# Fitting a nanobody to a helical face of an integron gene cassette protein

The site on this bacterial integron gene cassette protein poses a problem of mixed chemistry. Its helical surface combines charged side chains and polar amides with a patch of glycine and alanine that offers no side-chain hydrogen bonds. A binder has to cover that patch while accommodating the polar groups around it.

Target sequence: MNEEQARRVVGDINAYLQQKLWFDFEVMEYQGDTLTIMGSLDISAPHDVEIRFKGVFFVSLPLEWKTDTATPPLRLMAGEEAVGLNQRFKVEQGHHIFRFTPEYYPEDFGCLVCAQAVSFEVMTPVS

Starting nanobody: EVQLVESGGGLVQAGGSLRLSCVASGITVSDHALAWYRQPPGNERDWVATIIGDITQYADSVKGRFTVSRDNAKNTLYLQMNSLEPEDTATYYCWDFAYEIWGQGTLVTVSS

Here is the predicted structure of the unmutated complex.
């Protein structure tokens, strides 16, 4: 997926997530080259969304976190910031760096996934 | 350059109607997740409505009164506001989720 496509998918994910005040996120599984993050409105109920990263090159994030959705919960790293991260982590062409924003962490805390593609699936329809 | 420009705000009496417009450039409105937010005087910016593809969602406070729509030929997002209440008084902003940008806002004042 190219940068424009990734940016639009991240936008769609945030448009869904920001309809609610909070989400709890958890690493659901890493299998093959696919990382699945689940998002829940109520951790005692089935999760509400799965965010899937394919072609994963590296991961640097906690196994679970909570996010206030007042600002975008997920970002595509771009511009000068992305250049620094690409150089620091030896990122190959065709990969994007995605960043989650955990609520109780310093703003410079890296919750990073480097992957070739991102998608999502809503488990509970938004009414 | 991606740009969003809101218009259509003004003074309206309670119970009245108003349609806001958000004209986009640098993006295709039909391809993007877009939203309306509002900021009441002296308060935080609140979510109003979101459109993703053909799916629309509304804040509980505006359900049944407000309708979000697109005109793809004009590359424009609309907010139709009916049965306006004084509590709807705010500056209204459109938002693009992909580029994370706001328009300049348009002021709606609902008098009782």
């Amino acid at each position: 997926m190219n940068e424009e496509q990734a940016r639009r998918v991240v936008g769609d994910i945030n448009a869904y997530l920001q309809q609610k005040l909070w989400f709890d996120f958890e690493v659901m599984e890493y299998q093959g080259d696919t990382l699945t993050i689940m998002g829940s409105l109520d951790i005692s109920a089935p999760h509400d969304v799965e965010i899937r990263f394919k072609g994963v090159f590296f991961v640097s994030l906690p196994l679970e976190w909570k996010t206030d959705t007042a600002t975008p919960p997920l970002r595509l790293m771009a511009g000068e910031e992305a250049v620094g991260l690409n150089q620091r982590f030896k990122v190959e062409q065709g990969h994007h760096i995605f960043r989650f924003t955990p609520e109780y962490y310093p703003e410079d805390f890296g919750c990073l996934v480097c992957a070739q593609a991102v998608s999502f699936e809503v488990m509970t329809p938004v009414s | 350059e991606v740009q969003l420009v809101e218009s259509g705000g003004g003074l309206v009496q309670a119970g009245g109607s108003l349609r806001l417009s958000c004209v986009a450039s640098g993006i295709t409105v039909s391809d993007h997740a877009l939203a309306w937010y509002r900021q009441p005087p002296g308060n935080e910016r609140d979510w109003v409505a979101t459109i993703i593809g053909d799916i629309t969602q509304y804040a509980d406070s505006v359900k049944g009164r407000f309708t979000v729509s697109r005109d793809n030929a004009k590359n424009t997002l609309y907010l139709q506001m009916n049965s306006l209440e004084p509590e709807d008084t705010a500056t209204y902003y459109c938002w693009d989720f992909a580029y994370e940008i706001w328009g300049q806002g348009t002021l709606v004042t609902v008098s009782s």

Numbering runs sequentially along each chain, without an antibody numbering scheme. All structures and binding outcomes here are computational estimates, and none has been measured.

At the start, the binder's CDR3 lays Phe97 across the target's Gly11, Asn14, Ala15 and Gln18. Its Ala98 and Tyr99 meet target Arg7, Tyr99 hydrogen-bonds to target Glu4, and Glu100 reaches target Pro72 and Arg75. Binder His32 rests on Arg8 and Ile52 on Ala15, while framework Trp47 and CDR2 Gln57 share Gln19.

Every swap is in the nanobody. Each mutant is built on and compared with the baseline, the best design so far.

## 1. Aspartate 31 to glutamate, glutamine 57 to phenylalanine

Asp31 in CDR1 grazes target Arg8, and Gln57 in CDR2 lies against target Gln19. With both swaps, the binder is predicted to rank above the starting design, and this mutant becomes the baseline.

Glu31 still only grazes Arg8, Phe57 keeps the Gln19 contact, and binder Ile52 gains target Tyr16. A flat ring may cover the glutamine better than a flexible amide does, though this pair alone cannot assign the credit.

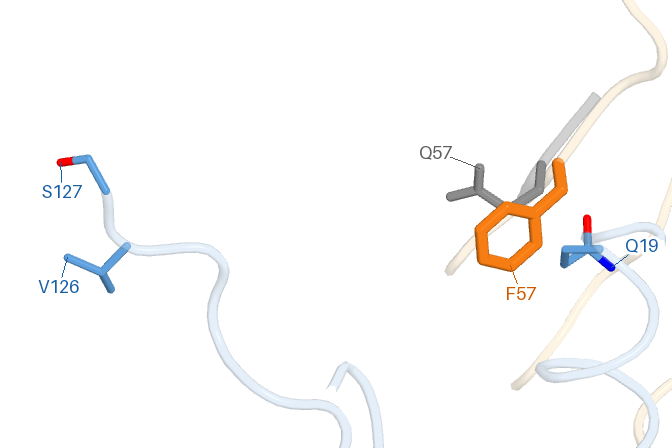
Glutamine 57 to phenylalanine near target Gln19, Val126 and Ser127, with the old side chain in gray, the new one in orange and target residues in blue. Dashes in these pictures mark polar contacts in a single prediction; the text follows the consensus of the predictions, so the two can differ.

## 2. Phenylalanine 57 to glutamine, tyrosine 99 to alanine

Phe57 covers target Gln19, and Tyr99 in CDR3 leans on target Arg7. Relative to the baseline, these swaps greatly weaken the modelled association.

Gln57 still meets Gln19, but Ala99 has no lasting target contact. Binder Glu31 settles against Arg8. Removing two rings plausibly costs packing surface, although their shares cannot be separated.

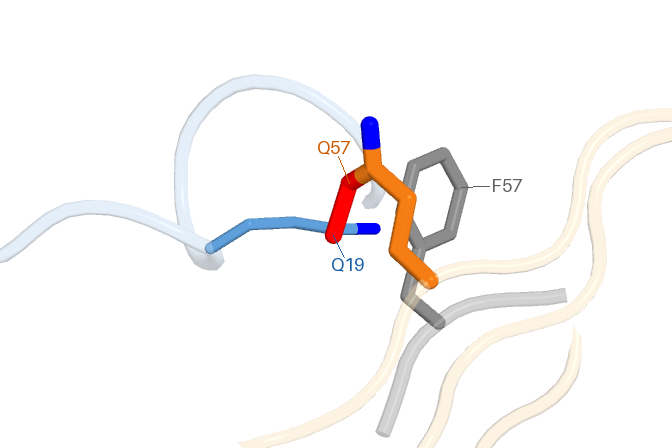
Phenylalanine 57 to glutamine beside target Gln19.

## 3. Phenylalanine 97 to asparagine, glutamate 100 to glutamine

In CDR3, Phe97 covers target Gly11, Asn14 and Ala15, while Glu100 touches Pro72 and forms a salt bridge with Arg75. The mutant is predicted to bind far less tightly than the baseline.

No reliable bound arrangement emerges, so new contacts cannot be read. Losing either the nonpolar cover or the charge pair could be responsible.

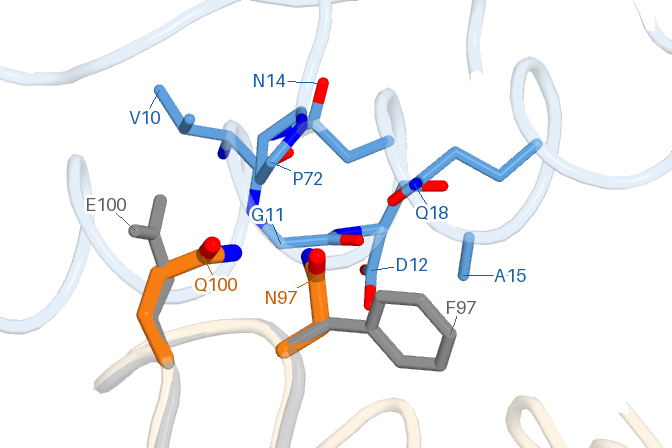
Phenylalanine 97 to asparagine and glutamate 100 to glutamine, overlaid on the baseline pose near target Gly11, Asn14, Ala15, Gln18 and Pro72.

## 4. Tyrosine 99 to histidine

Tyr99 rests against target Arg7. Versus the baseline, the histidine mutant is expected to be the weaker binder.

His99 also rests against Arg7, so the contacts do not explain the drop. Simply keeping a ring beside this arginine appears to be insufficient.

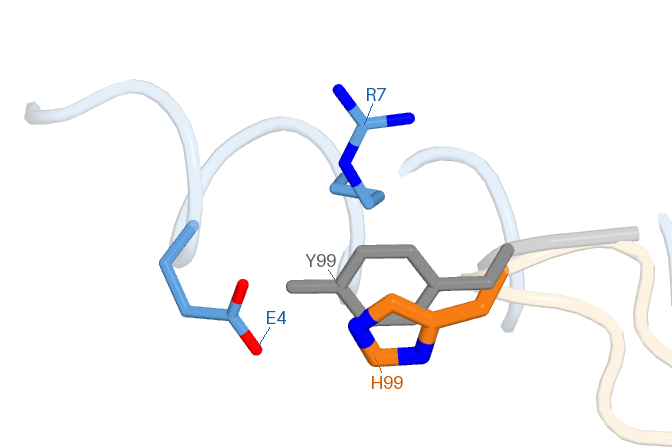
Tyrosine 99 to histidine near target Glu4 and Arg7.

## 5. Isoleucine 55 to serine

Ile55 sits in CDR2 and makes no persistent contact with the target. With serine there, the binder is predicted to rank above the baseline, and the swap carries forward alongside Glu31 and Phe57.

Ser55 stays off the target too, but binder Phe97 regains its starting contact with Gln18. Any benefit is probably indirect: a small polar residue may suit solvent exposure or let the loop settle differently.

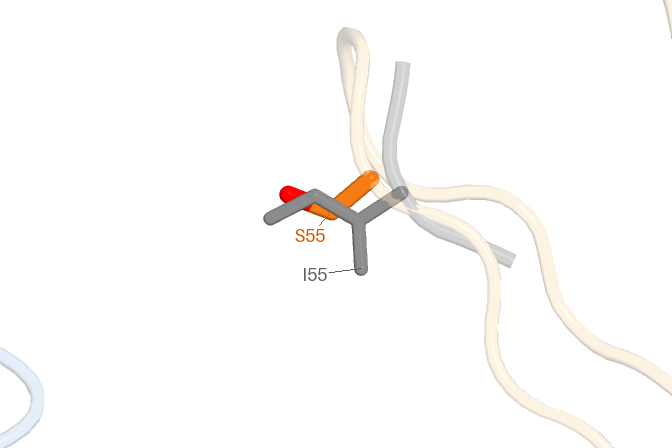
Isoleucine 55 to serine, with no target residue close enough to be drawn.

## 6. Alanine 33 to methionine, phenylalanine 57 to arginine

Ala33 in CDR1 now sits against target Asp12, and Phe57 against Gln19. Together, the swaps sharply weaken the computed association relative to the baseline.

The mutant has no dependable placement on the target. Methionine may crowd a space that fits a methyl group, and arginine puts a flexible, charged chain where a ring was. Either could contribute.

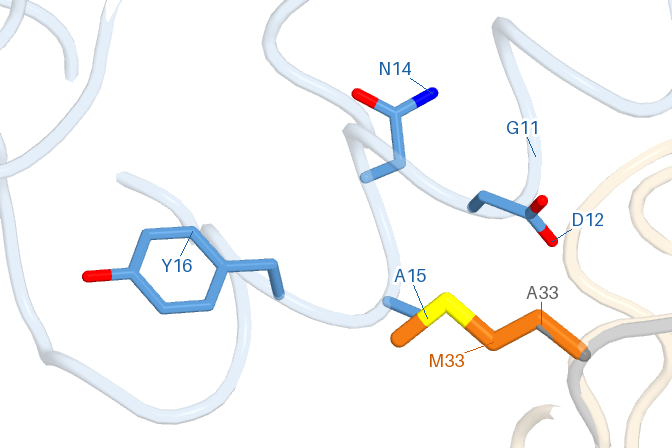
Alanine 33 to methionine, overlaid on the baseline pose near target Gly11, Asp12, Ala15 and Tyr16.

## 7. Histidine 32 to tyrosine, phenylalanine 97 to methionine

His32 in CDR1 contacts target Arg8, and Phe97 spans Gly11, Asn14, Ala15 and Gln18. The modelled complex is much less tight than the baseline's.

Its geometry is too uncertain to assign contacts. Methionine is nonpolar but lacks a flat face to lay over the helix, while tyrosine needs more room than histidine. Neither effect is isolated.

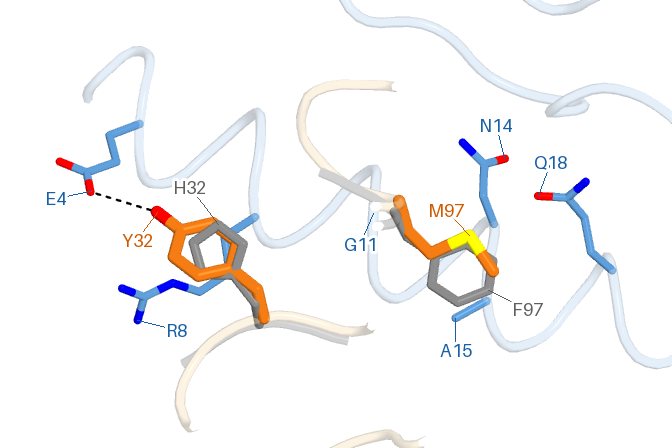
Histidine 32 to tyrosine and phenylalanine 97 to methionine near target Arg8, Gly11, Asn14, Ala15 and Gln18.

## 8. Alanine 33 to lysine, phenylalanine 97 to leucine

Ala33 touches target Asp12, beside the Gly11 and Ala15 patch under Phe97. This mutant is predicted to be a far weaker binder than the baseline.

No convincing pose forms. Lysine could in principle pair with Asp12, but it may be too long for the space. Leucine may also cover the patch less fully than phenylalanine.

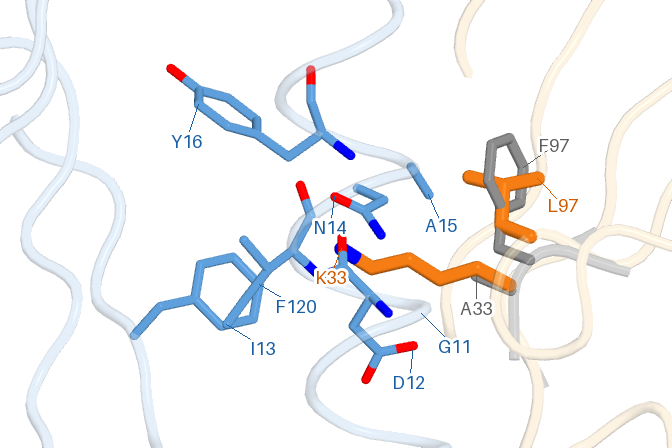
Alanine 33 to lysine and phenylalanine 97 to leucine, overlaid on the baseline pose near target Gly11, Asp12, Asn14 and Ala15.

## 9. Glutamate 31 to aspartate

Glu31 only brushes target Arg8. With the original aspartate restored, the binder is expected to rank about level with the baseline, which keeps Glu31.

Asp31 brushes Arg8 in the same way, so the length of this acid seems to matter little. That points to Phe57 as the likely source of the first mutant's predicted gain.

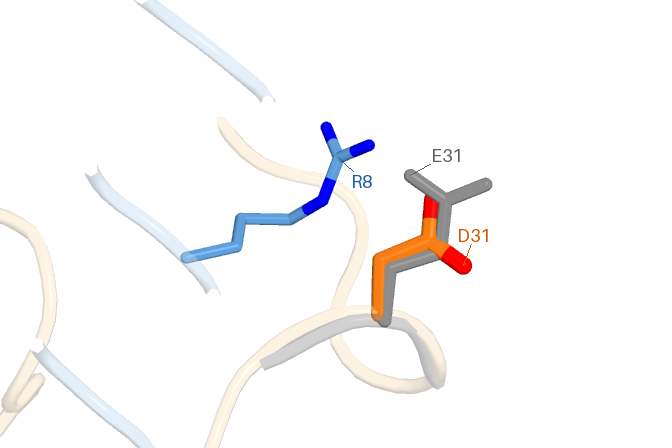
Glutamate 31 to aspartate beside target Arg8.

## 10. Phenylalanine 57 to arginine, alanine 98 to tyrosine

Phe57 lies on target Gln19, and Ala98 in CDR3 touches Arg7. Relative to the baseline, the predicted association becomes much weaker.

Arg57 keeps Gln19. Tyr98 shifts onto Arg8, Gly11 and Asp12, hydrogen-bonding to the last, and the backbone of binder Glu31 hydrogen-bonds to Arg8. However, binder His32 loses Arg8, and both Ala33 and Ile52 lose Asp12. The tyrosine seems to make its contacts by displacing its neighbours, though the loss of Phe57 may also count.

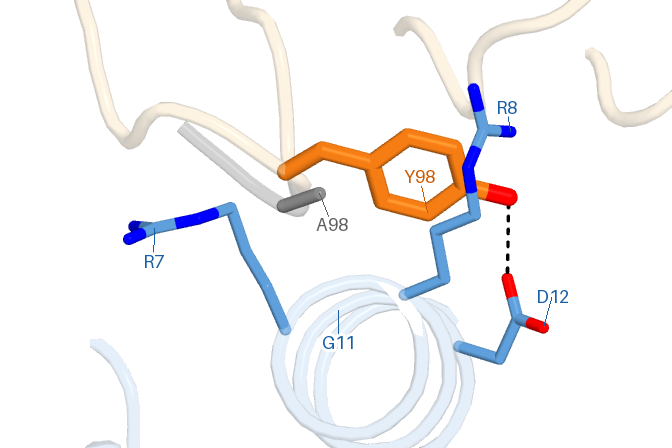
Alanine 98 to tyrosine among target Arg7, Arg8, Gly11 and Asp12.

## 11. Threonine 50 to aspartate

Thr50 in CDR2 makes only glancing contact with target Ala15 and Gln19. The mutant is computed to bind far less tightly than the baseline.

It finds no trustworthy pose. A carboxylate here would probably be partly shielded from water, with no positive charge on either target residue to compensate. Even a light contact can restrict which chemistry fits.

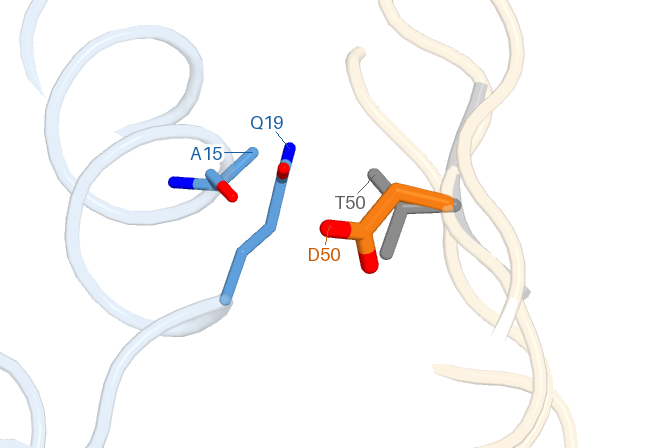
Threonine 50 to aspartate, overlaid on the baseline pose near target Ala15 and Gln19.

## 12. Phenylalanine 57 to methionine, phenylalanine 97 to leucine

Phe57 covers target Gln19, and Phe97 covers Gly11, Asn14, Ala15 and Gln18. Versus the baseline, this mutant is expected to be much the weaker binder.

The model cannot place it with confidence. Both replacements are hydrophobic, which suggests that ring shape matters at one or both positions.

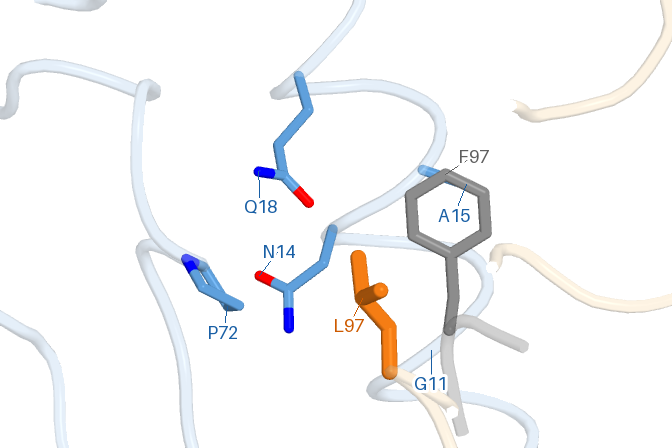
Phenylalanine 97 to leucine near target Gly11, Asn14, Ala15, Gln18 and Pro72.

## 13. Phenylalanine 97 to tryptophan

Phe97 lies over target Gly11 and Ala15, with Asn14 and Gln18 alongside. With tryptophan, the binder is predicted to rank far below the baseline.

Trp97 touches the same residues, but binder Glu100 loses target Pro72. The larger ring may push CDR3 out of position. This lone swap suggests that the patch selects for size and shape beyond aromatic character.

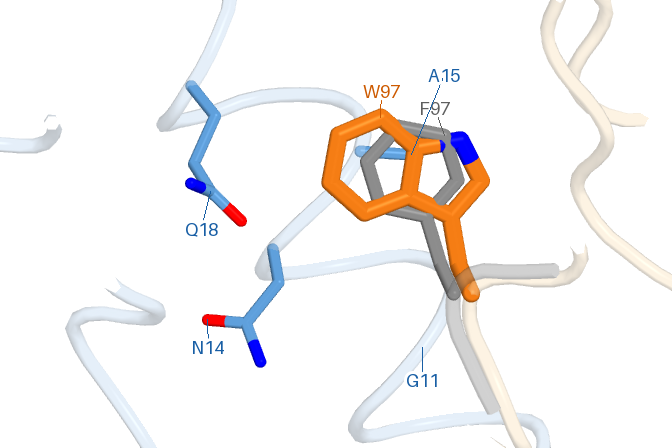
Phenylalanine 97 to tryptophan over target Gly11, Asn14, Ala15 and Gln18.

## 14. Isoleucine 52 to glutamine

Ile52 in CDR2 nestles against target Asp12, Ala15 and Tyr16. Relative to the baseline, the swap weakens the modelled association.

Gln52 touches and hydrogen-bonds to Asp12 but gives up Ala15 and Tyr16, and binder Ala33 loses Asp12. The new hydrogen bond apparently fails to repay the lost nonpolar packing.

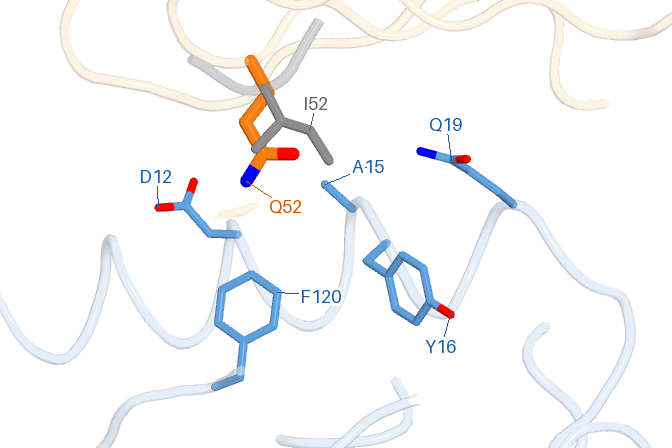
Isoleucine 52 to glutamine near target Asp12, Ala15, Tyr16 and Gln19.

## 15. Alanine 33 to tyrosine

The methyl group of Ala33 meets target Asp12. The tyrosine mutant is predicted to bind much less tightly than the baseline.

No credible docking remains. This swap isolates position 33, and crowding against the helix is the likely cause, consistent with the mutants that carry methionine or lysine here.

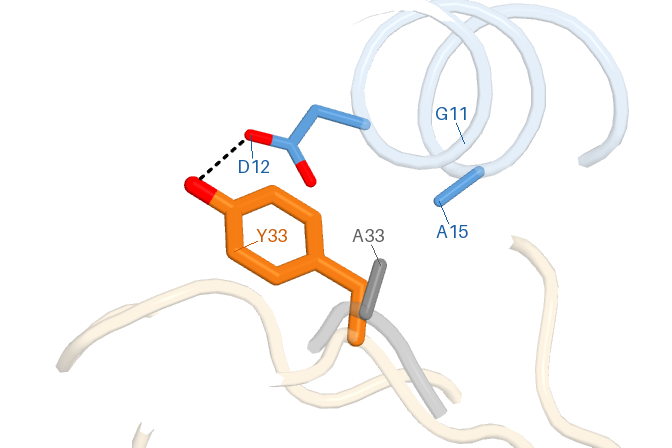
Alanine 33 to tyrosine, overlaid on the baseline pose near target Gly11, Asp12 and Ala15.

## 16. Tyrosine 99 to lysine

Tyr99 lies along target Arg7. The lysine mutant is expected to be about as good a binder as the baseline, which keeps Tyr99.

Lys99 holds no steady target contact, binder Ala98 loses Arg7, and Glu100 loses Pro72. The contacts do not explain why this is tolerated when histidine is not, but a ring at position 99 appears dispensable.

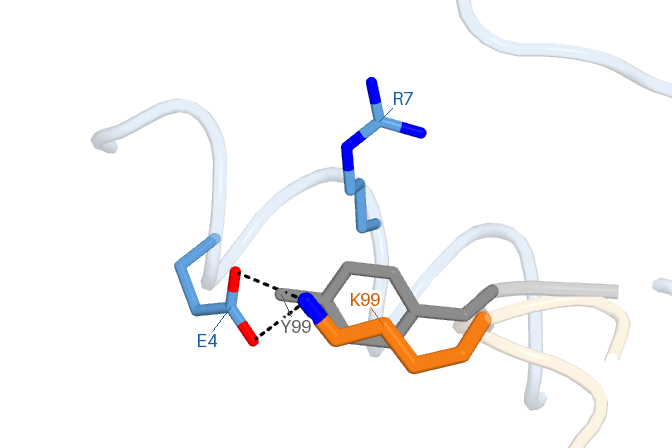
Tyrosine 99 to lysine near target Glu4 and Arg7.

## What this target wants from a binder

The best design is mutant 5, which carries aspartate 31 to glutamate, isoleucine 55 to serine and glutamine 57 to phenylalanine. It is predicted to bind far better than the start, with a confidently modelled interface.

Final nanobody: EVQLVESGGGLVQAGGSLRLSCVASGITVSEHALAWYRQPPGNERDWVATIIGDSTFYADSVKGRFTVSRDNAKNTLYLQMNSLEPEDTATYYCWDFAYEIWGQGTLVTVSS

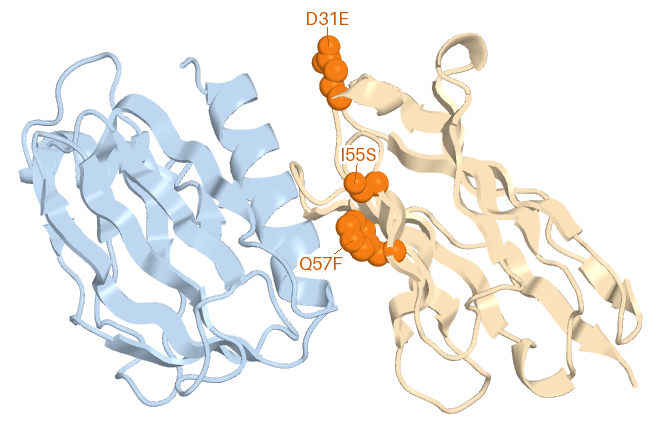
The final complex, with the target in pale blue, the binder in pale orange and side chains that differ from the start as orange spheres.

The predictions favor close, mostly nonpolar packing along the helix. They prefer phenylalanine at binder position 97 over the target's Gly11 and Ala15 patch, and branched, nonpolar Ile52 against Asp12, Ala15 and Tyr16. Target Gln19 appears best covered by Phe57 alongside Trp47. Binder position 33 should stay small against Asp12, and probably so should position 98 beside Arg7.

Binder His32 on Arg8 and Glu100 on Pro72 complete the interface, though neither is swapped alone, and the starting salt bridge to Arg75 is absent from the final model. Around the edge, the predictions accept either acid at 31 and tyrosine or lysine at 99, and prefer serine to isoleucine at 55.

They argue against bulk at 33, tryptophan at 97, aspartate at 50, histidine at 99, and hydrogen bonds gained at the expense of existing packing.